Designing a nanobody against an HPt domain-containing protein

The target is an HPt domain-containing protein from Spirochaetota: MEELNIFDYDKLLENYYNEEKIINEVLMIFTNTVRSQLEELKVIMASEPIDIGKIRFIAHSIKGSAHNLTCMKLGDIAFDVQKACDEENTELIKQLLTVILPVFKETYEKIQRYLSI

The starting nanobody, numbered sequentially along its chain, is: QVQLVESGGGLVQPGGSLRLSCAASGSTFSTNVMGWYRQAPGKQRELVAHIFSDGYTIYADSVKGRFTISRDNAKNTVYLQMNSLKPEDTAVYYCNEVDVSLLASAGRNLEEAFSWGQGTQVTVSS

Folding the sequences together gives this model.
């Protein structure tokens, strides 16, 4: 299957008027921001008490930026984390964070193919 | 309204050093991505370095090992230490800030997430 729900560069180009230079700069910023956000989520989940409100805020941010940049699978998982936070379902939050990491790795690798020389 | 003011540019001989500063106001500096770009006459603006809110840094290959970006969140200031300067480093250097929250809500213009300073001239010449 073409995994366009992971990242769709052609759709992103269409959405932003084929401005490839700014798009590539934004993608580089996005991938490193999300990496940092996921590392922060790991720290929060290891803390006592777990700050669910902060997890929800980070998840909401990842969802919005991922969806804007055609990273639909990553955005959808982040939305599921946000919903699990609304339910205060700590076990589901933990499970979803184990899913989001490999989805991010997959997303990152696809994006890097377009950014690399 | 974000305002970015660069300083520290000037004329320097090859092999010399300069330190650029960029003072930010009107922003949530500590949560945003800061950076330096440069533009030589007749060329497109290019990335020099970014520094993320957690201190992670990215450098263009052409400056890696010679330039160091840093930030002081207490002073809302970002710095670029430029060592071993070469004539090809001659350019106007622009400070920038990326508001990552605007990336989540960006409409049809990604440039709206970026804020720019006025630029400072760096000239590397004998």
């Amino acid at each position: 299957m073409e995994e366009l729900n992971i990242f769709d560069y052609d759709k992103l180009l269409e959405n932003y008027y084929n401005e490839e230079k700014i798009i590539n700069e934004v993608l580089m910023i996005f991938t490193n921001t999300v990496r940092s956000q996921l590392e922060e989520l790991k720290v929060i989940m290891a803390s006592e008490p777990i700050d669910i409100g902060k997890i929800r805020f980070i998840a909401h941010s990842i969802k919005g930026s991922a969806h804007n940049l055609t990273c639909m699978k990553l955005g959808d998982i982040a939305f599921d984390v946000q919903k699990a936070c609304d339910e205060e379902n700590t076990e589901l939050i933990k499970q979803l964070l184990t899913v989001i990491l490999p989805v991010f790795k997959e997303t990152y690798e696809k994006i890097q193919r377009y950014l690399s020389i | 309204q974000v305002q970015l003011v660069e300083s520290g540019g000037g004329l320097v001989q090859p092999g010399g050093s300069l330190r650029l500063s960029c003072a930010a106001s009107g922003s949530t500096f500590s949560t945003n991505v800061m950076g330096w770009y440069r533009q030589a006459p007749g060329k497109q603006r290019e990335l020099v370095a970014h520094i993320f809110s957690d201190g992670y840094t990215i450098y263009a290959d052409s400056v890696k090992g010679r330039f160091t970006i840093s930030r002081d969140n207490a002073k809302n200031t970002v710095y670029l230490q430029m060592n071993s300067l070469k004539p090809e480093d001659t350019a106007v250097y622009y400070c920038n800030e990326v508001d990552v929250s605007l990336l989540a809500s960006a409409g049809r213009n990604l440039e709206e997430a970026f804020s720019w300073g006025q630029g400072t001239q760096v000239t590397v010449s004998s």

All structures and binding outcomes here are a model's predictions, computed rather than measured.

The first design makes two CDR3 mutations, A104M/L110I. In the starting nanobody, our initial baseline, A104 lies against target G64 and hydrogen-bonds through its backbone to target N68, while L110 rests on target Y16, I23 and V26. What the pair does, basically, is sharply reduce predicted binding. The model cannot place the nanobody reliably, so there are no new contacts to read. Methionine may be too long for such a close approach to the target helix, but the isoleucine could also be responsible.

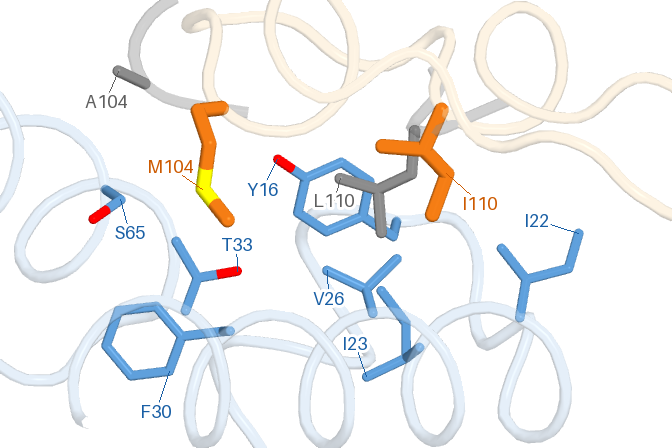
L110I and A104M, with old side chains in gray, new ones in orange, and target residues including Y16, V26 and S65 in blue. Only one of the repeated predictions is pictured each time, with dashes for its possible hydrogen bonds; the discussion ignores those that don't recur across predictions.

Again from the starting sequence, A104G/L110I removes the methyl group next to target G64 and swaps the leucine on target Y16, I23 and V26 for its isomer. Predicted binding worsens. G104 only grazes target G64 and S65 and lacks the backbone bond to N68. I110 loses target I23, and the binder's L103 comes off target V26. A floppier loop or a poorer fit of the β-branched side chain could each account for this.

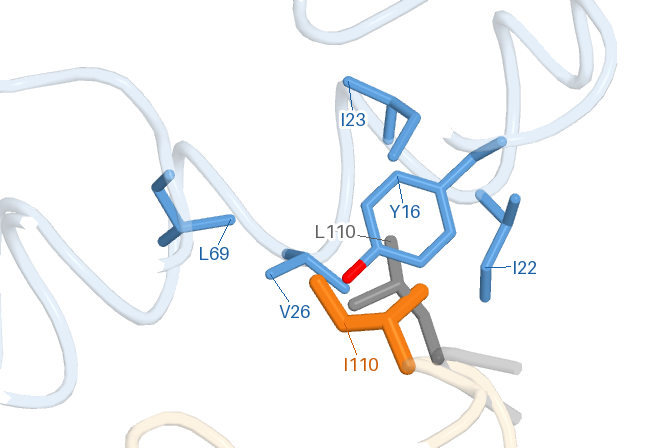
L110I among target Y16, I22, I23, V26 and L69.

A104M/R108P changes the alanine beside target G64 together with a CDR3 arginine that leans on target Y17. The modelled effect on binding, judged against the baseline, is a large reduction, and no dependable pose emerges. Methionine at 104 has now fared badly with two different partners, which makes it suspect, although proline could distort the loop by itself.

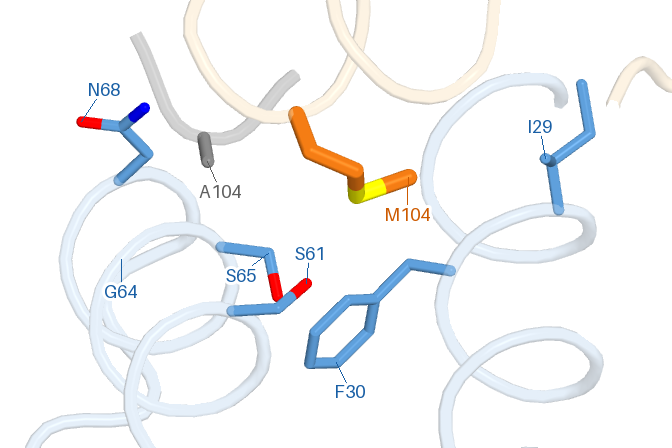
A104M with target residues including S61, G64, S65 and N68.

In I58A/A106T, the CDR2 isoleucine being replaced covers target M28 and N32, and the CDR3 alanine makes a backbone hydrogen bond to target N68. As far as predicted binding goes, the pair is highly detrimental. The placement of the nanobody is too uncertain to interpret. Lost hydrophobic surface at 58 is a plausible cause, but it cannot be separated from the threonine's effect.

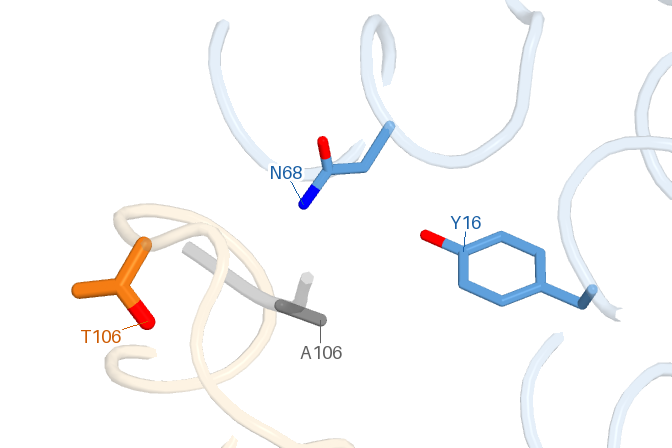
A106T laid onto the earlier design's pose, beside target Y16 and N68.

D54Y/F114Y alters a CDR2 aspartate hydrogen-bonded to target S36 and a CDR3 phenylalanine seated on target I22, V26 and I29. What these mutations do is weaken computed binding. Y54 lies against target S36 and E40, hydrogen-bonding to the latter, and Y114 keeps the phenylalanine's partners, while the binder's H50 loses target M28. Perhaps a hydroxyl is costly on that nonpolar patch, or the aspartate's bond is worth more than its replacement.

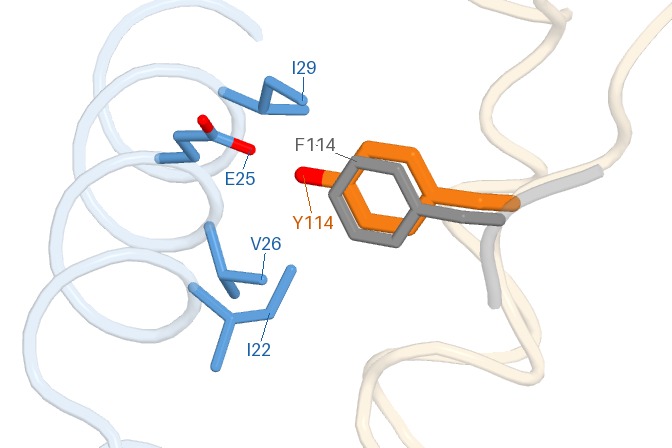
F114Y against target I22, E25, V26 and I29.

Next comes H50S/L103V. H50, in CDR2, contacts target M28 and I29, and L103, in CDR3, touches target V26 while its backbone bonds to target N68. Binding is predicted to worsen greatly, and the model finds no convincing arrangement of the complex. Both side chains get shorter, so either may fail to reach the target's hydrophobic face. The starting sequence remains the baseline.

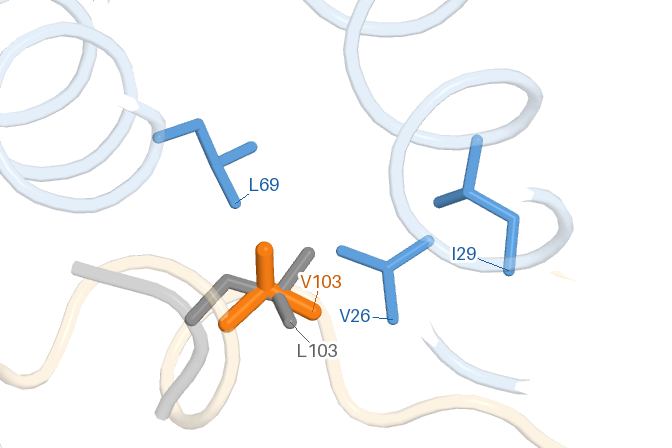
L103V near target V26, I29 and L69.

A104N/A106P replaces two CDR3 alanines whose backbones bond to target N68, the first also touching target G64. Judged against the baseline, the predicted effect on binding is an improvement. N104 stays on target G64 and hydrogen-bonds to the backbone of S65, while P106 just brushes target Y16 and N68. Binder G107 loses its bond to target Y16, and binder R108 its packing against target Y17. Proline may stiffen the loop usefully and asparagine may suit the polar surface, though neither is tested alone. Both are carried forward.

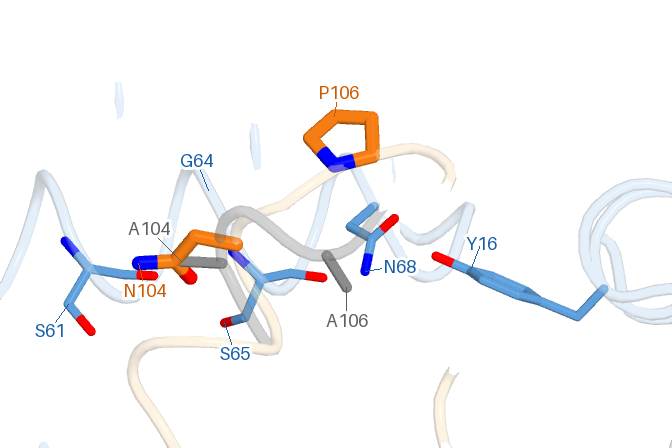
A104N and A106P with target Y16, S61, G64, S65 and N68.

On this new baseline, G107D puts a carboxylate at a CDR3 glycine that skims target Y16 and N68. For binding the target, the mutation is predicted to be about neutral. D107 makes no lasting contact, although the backbones of binder L110 and E111 gain hydrogen bonds to target E19. The side chain probably faces solvent, and it is not adopted.

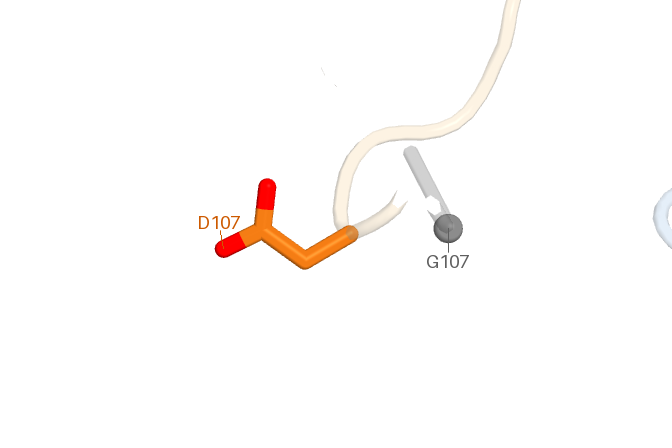
G107D, with no target residue close enough to be drawn.

L110Y puts an aromatic ring in place of the leucine now nestled among target Y16, I22, I23 and V26. In essence, it cuts predicted binding severely. Y110 keeps target Y16 and V26 and reaches L69, but gives up I22 and I23. The loop adjusts too: binder L103 leaves target V26, binder N104 meets target S61, and the backbones at 104 and 105 bond to target N68. Those gains do not compensate, which suggests that this hollow fits leucine much better than a large ring with a polar tip.

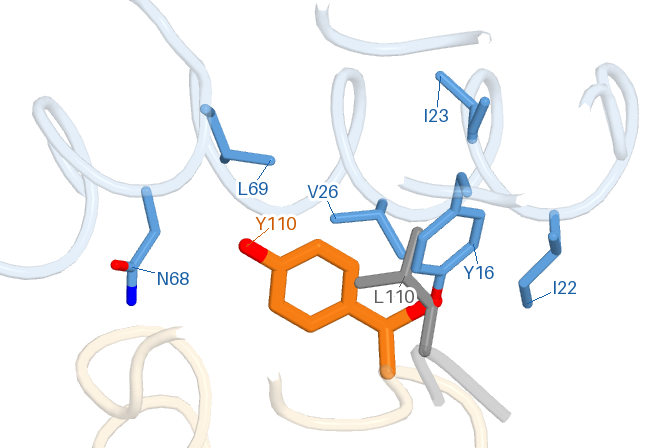
L110Y among target Y16, I22, I23, V26, N68 and L69.

A113L enlarges a CDR3 alanine that has no consistent contact with the target. Modelled binding improves. L113 reaches target V26, while binder L103 loses its contact with that valine. With only one mutation the credit is clear, and the likely reason is that leucine buries hydrophobic surface that alanine is too short to cover. It joins the baseline.

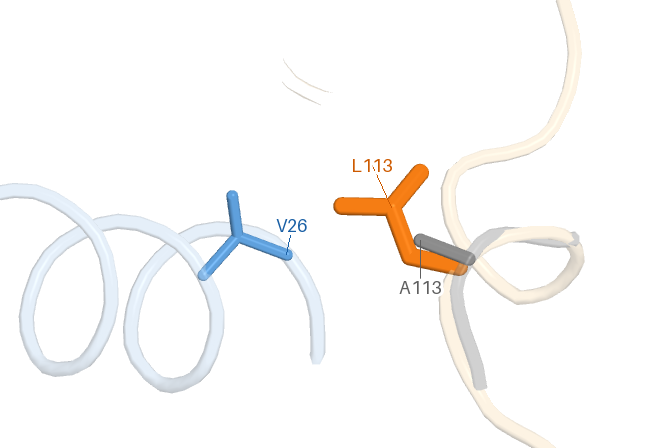
A113L beside target V26.

Y56L/G107Y changes a CDR2 tyrosine that lies on target N32 and hydrogen-bonds to target R35, plus the glycine that lightly touches target Y16. Relative to the baseline, the expected effect is a reduction in binding. L56 keeps target N32 but cannot make the bond to R35. Y107 contacts target N15 and forms a backbone bond to target Y16. The lost polar interaction may outweigh these additions, or the ring at 107 may strain the loop.

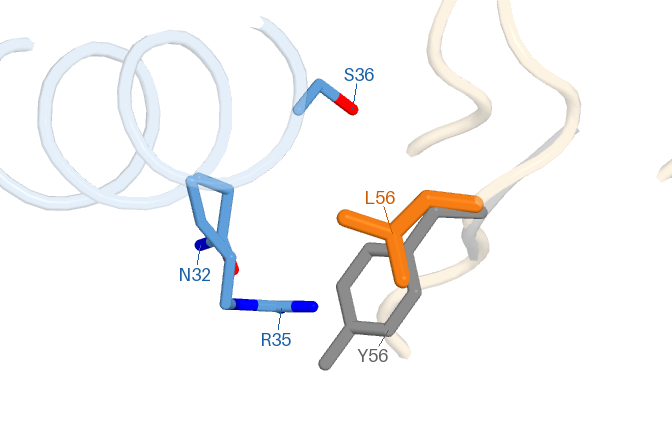
Y56L with target N32, R35 and S36.

N104S/S105N swaps two neighbours in CDR3. The asparagine touches target G64 and bonds to the backbone of target S65, and the serine grazes target N68. In terms of predicted binding, the swap is roughly neutral, and the baseline stays. S104 keeps target G64 without the hydrogen bond, N105 has no stable partner, and binder L103 picks up target T33. The bond to target S65 therefore seems dispensable.

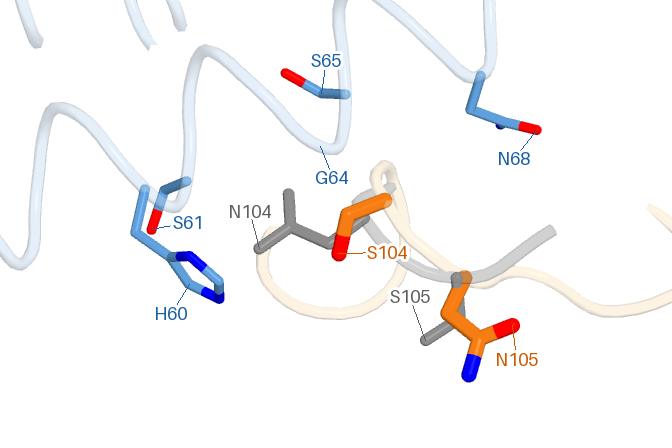
N104S and S105N near target H60, S61, G64, S65 and N68.

L103Y/N104E replaces the leucine whose backbone bonds to target N68 and the asparagine lying by target G64 and S65. What this does is lower computed binding by a wide margin. Both hydrogen bonds disappear, leaving Y103 in glancing contact with target G64 and E104 with target N68. This stretch probably runs too close to the helix for the added bulk or charge, though either mutation could dominate.

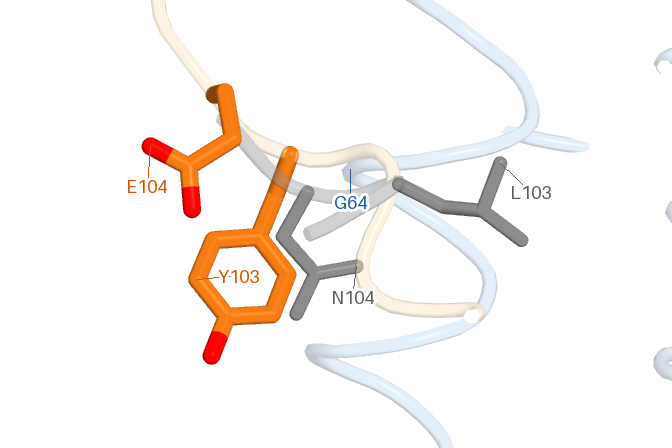
L103Y and N104E near target G64, with the old binder laid onto the new pose.

F114L trades the ring that spans target I22, V26 and I29 for a smaller aliphatic group. Predicted binding falls steeply. L114 retains only target I22. Being hydrophobic is apparently not enough here, and the position seems to need the reach of the ring to cover successive turns of the target helix.

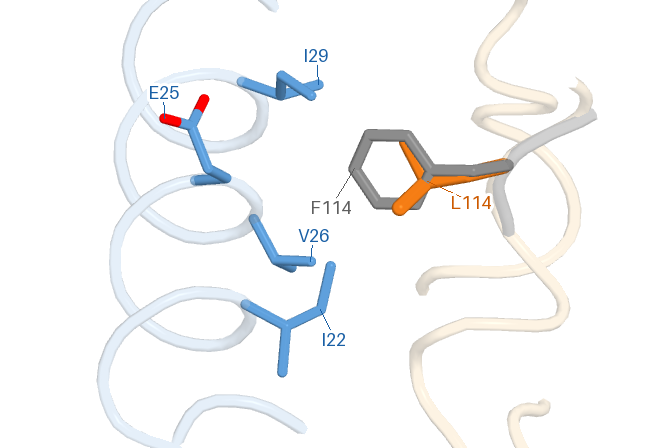
F114L against target I22, E25, V26 and I29.

G107R/R108D changes two CDR3 residues that, in the baseline, only brush target Y16. The computed effect on binding is an improvement, and both are kept. R107 and D108 make just marginal contact, with target Y16 and Y17 respectively. The larger changes are upstream, where binder L103 settles on target V26 and L69, binder S105 gains a backbone bond to target N68, and binder N104 lets go of target G64 and S65. The benefit is probably indirect, arising from the shape of the loop.

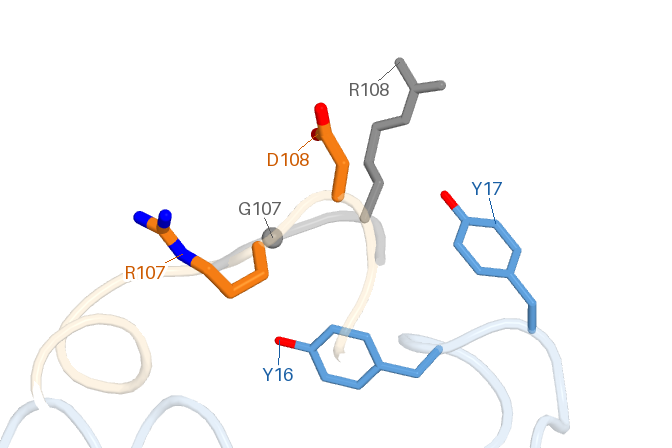
G107R and R108D beside target Y16 and Y17.

P106G/D108Q replaces the proline that skims target Y16 and N68 and the aspartate that skims target Y17. As far as binding goes, the pair is predicted to be detrimental. The new residues remain at the fringe of the interface. Binder N104 returns from target S61 to G64 and S65, while binder V100 loses target T33 and binder L103 loses target V26. Added flexibility, the missing charge or both may undo the baseline's loop arrangement.

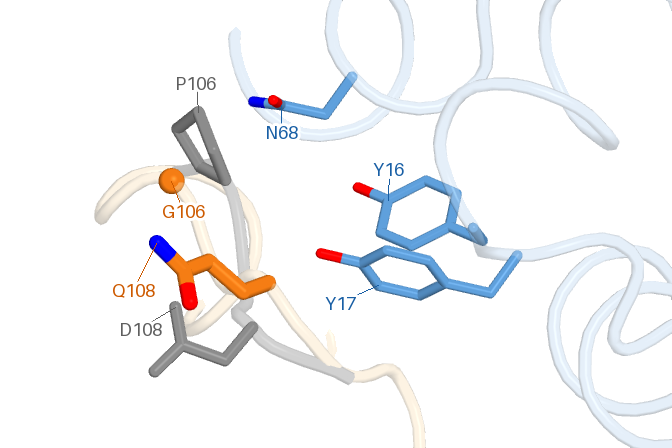
D108Q and P106G with target Y16, Y17 and N68.

S53N alters a CDR2 serine with no persistent partner on the target. Basically, it leaves predicted binding as it was. N53 does not engage the target either, which presumably explains the indifference, and the baseline keeps its serine.

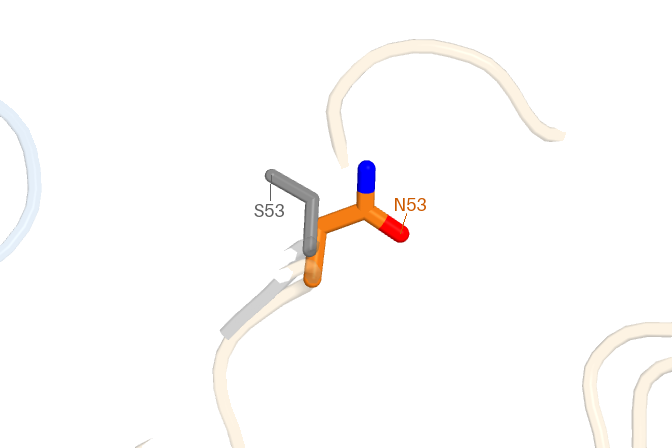
S53N, with no target residue near enough to be shown.

D54F/E111A removes two carboxylates, the CDR2 aspartate bonded to target S36 and the CDR3 glutamate lying along target I22. Modelled binding worsens. F54 touches target S36 without a hydrogen bond, and A111 hardly reaches target I22. Binder Y56 and V100 lose target R35 and T33 respectively, though binder N104 gains a bond to target S61. Both aromatic replacements at 54 accompany a decline, hinting that the aspartate's bond matters, but each comes with a second mutation.

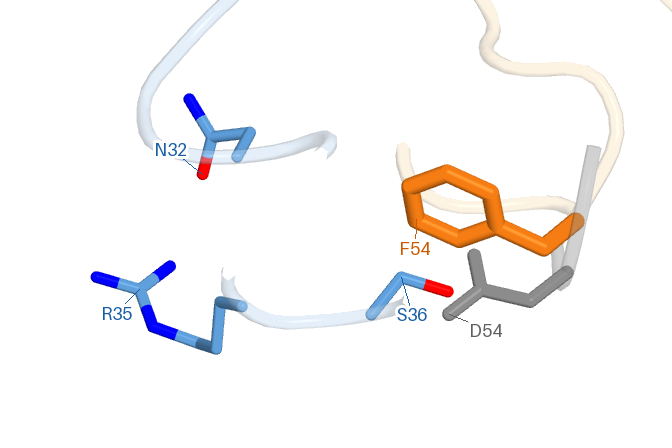
D54F with target N32, R35 and S36.

The best design overall carries A104N/A106P/G107R/R108D/A113L. It is predicted to bind far better than the starting nanobody, with a confidently modelled interface. Its sequence is: QVQLVESGGGLVQPGGSLRLSCAASGSTFSTNVMGWYRQAPGKQRELVAHIFSDGYTIYADSVKGRFTISRDNAKNTVYLQMNSLKPEDTAVYYCNEVDVSLLNSPRDNLEELFSWGQGTQVTVSS

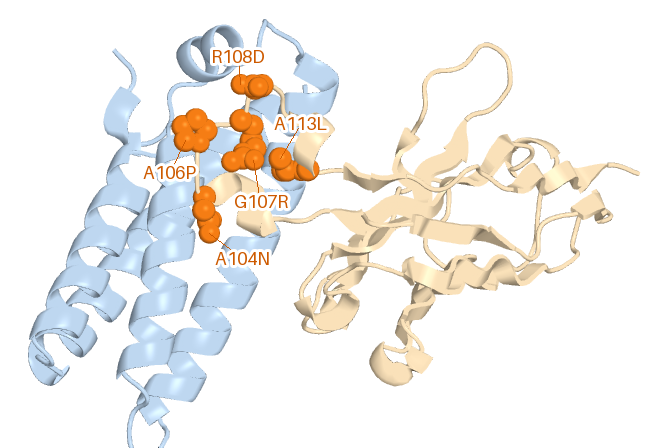
The whole final complex, with the target in pale blue, the binder in pale orange and the side chains that differ from the start as orange spheres.

What the predictions favor, above all, is well-fitted hydrophobic cover for target I22, I23, V26 and I29 and nearby Y16. On the binder that means leucine at 110, phenylalanine at 114 and leucine at 113, each supported by a single mutation. Further along that target helix, they favor keeping binder H50 and I58 on target M28, binder Y56 by target N32 and R35, and binder D54 bonded to target S36, although this evidence comes from paired mutations. Binder Y37, R45, F52, V98 and V100 also make contacts but are never varied.

Facing target S61 to L69, the predictions favor a binder loop with leucine at 103, a compact polar residue such as asparagine or serine at 104, and backbone hydrogen bonds to target N68. Binder P106, R107 and D108 seem to help mainly by shaping that loop. The changes to avoid are tyrosine at 110 and a smaller side chain at 114, and, less certainly, long side chains at 104, valine or tyrosine at 103, glycine at 104 or 106, and aromatic rings at 54.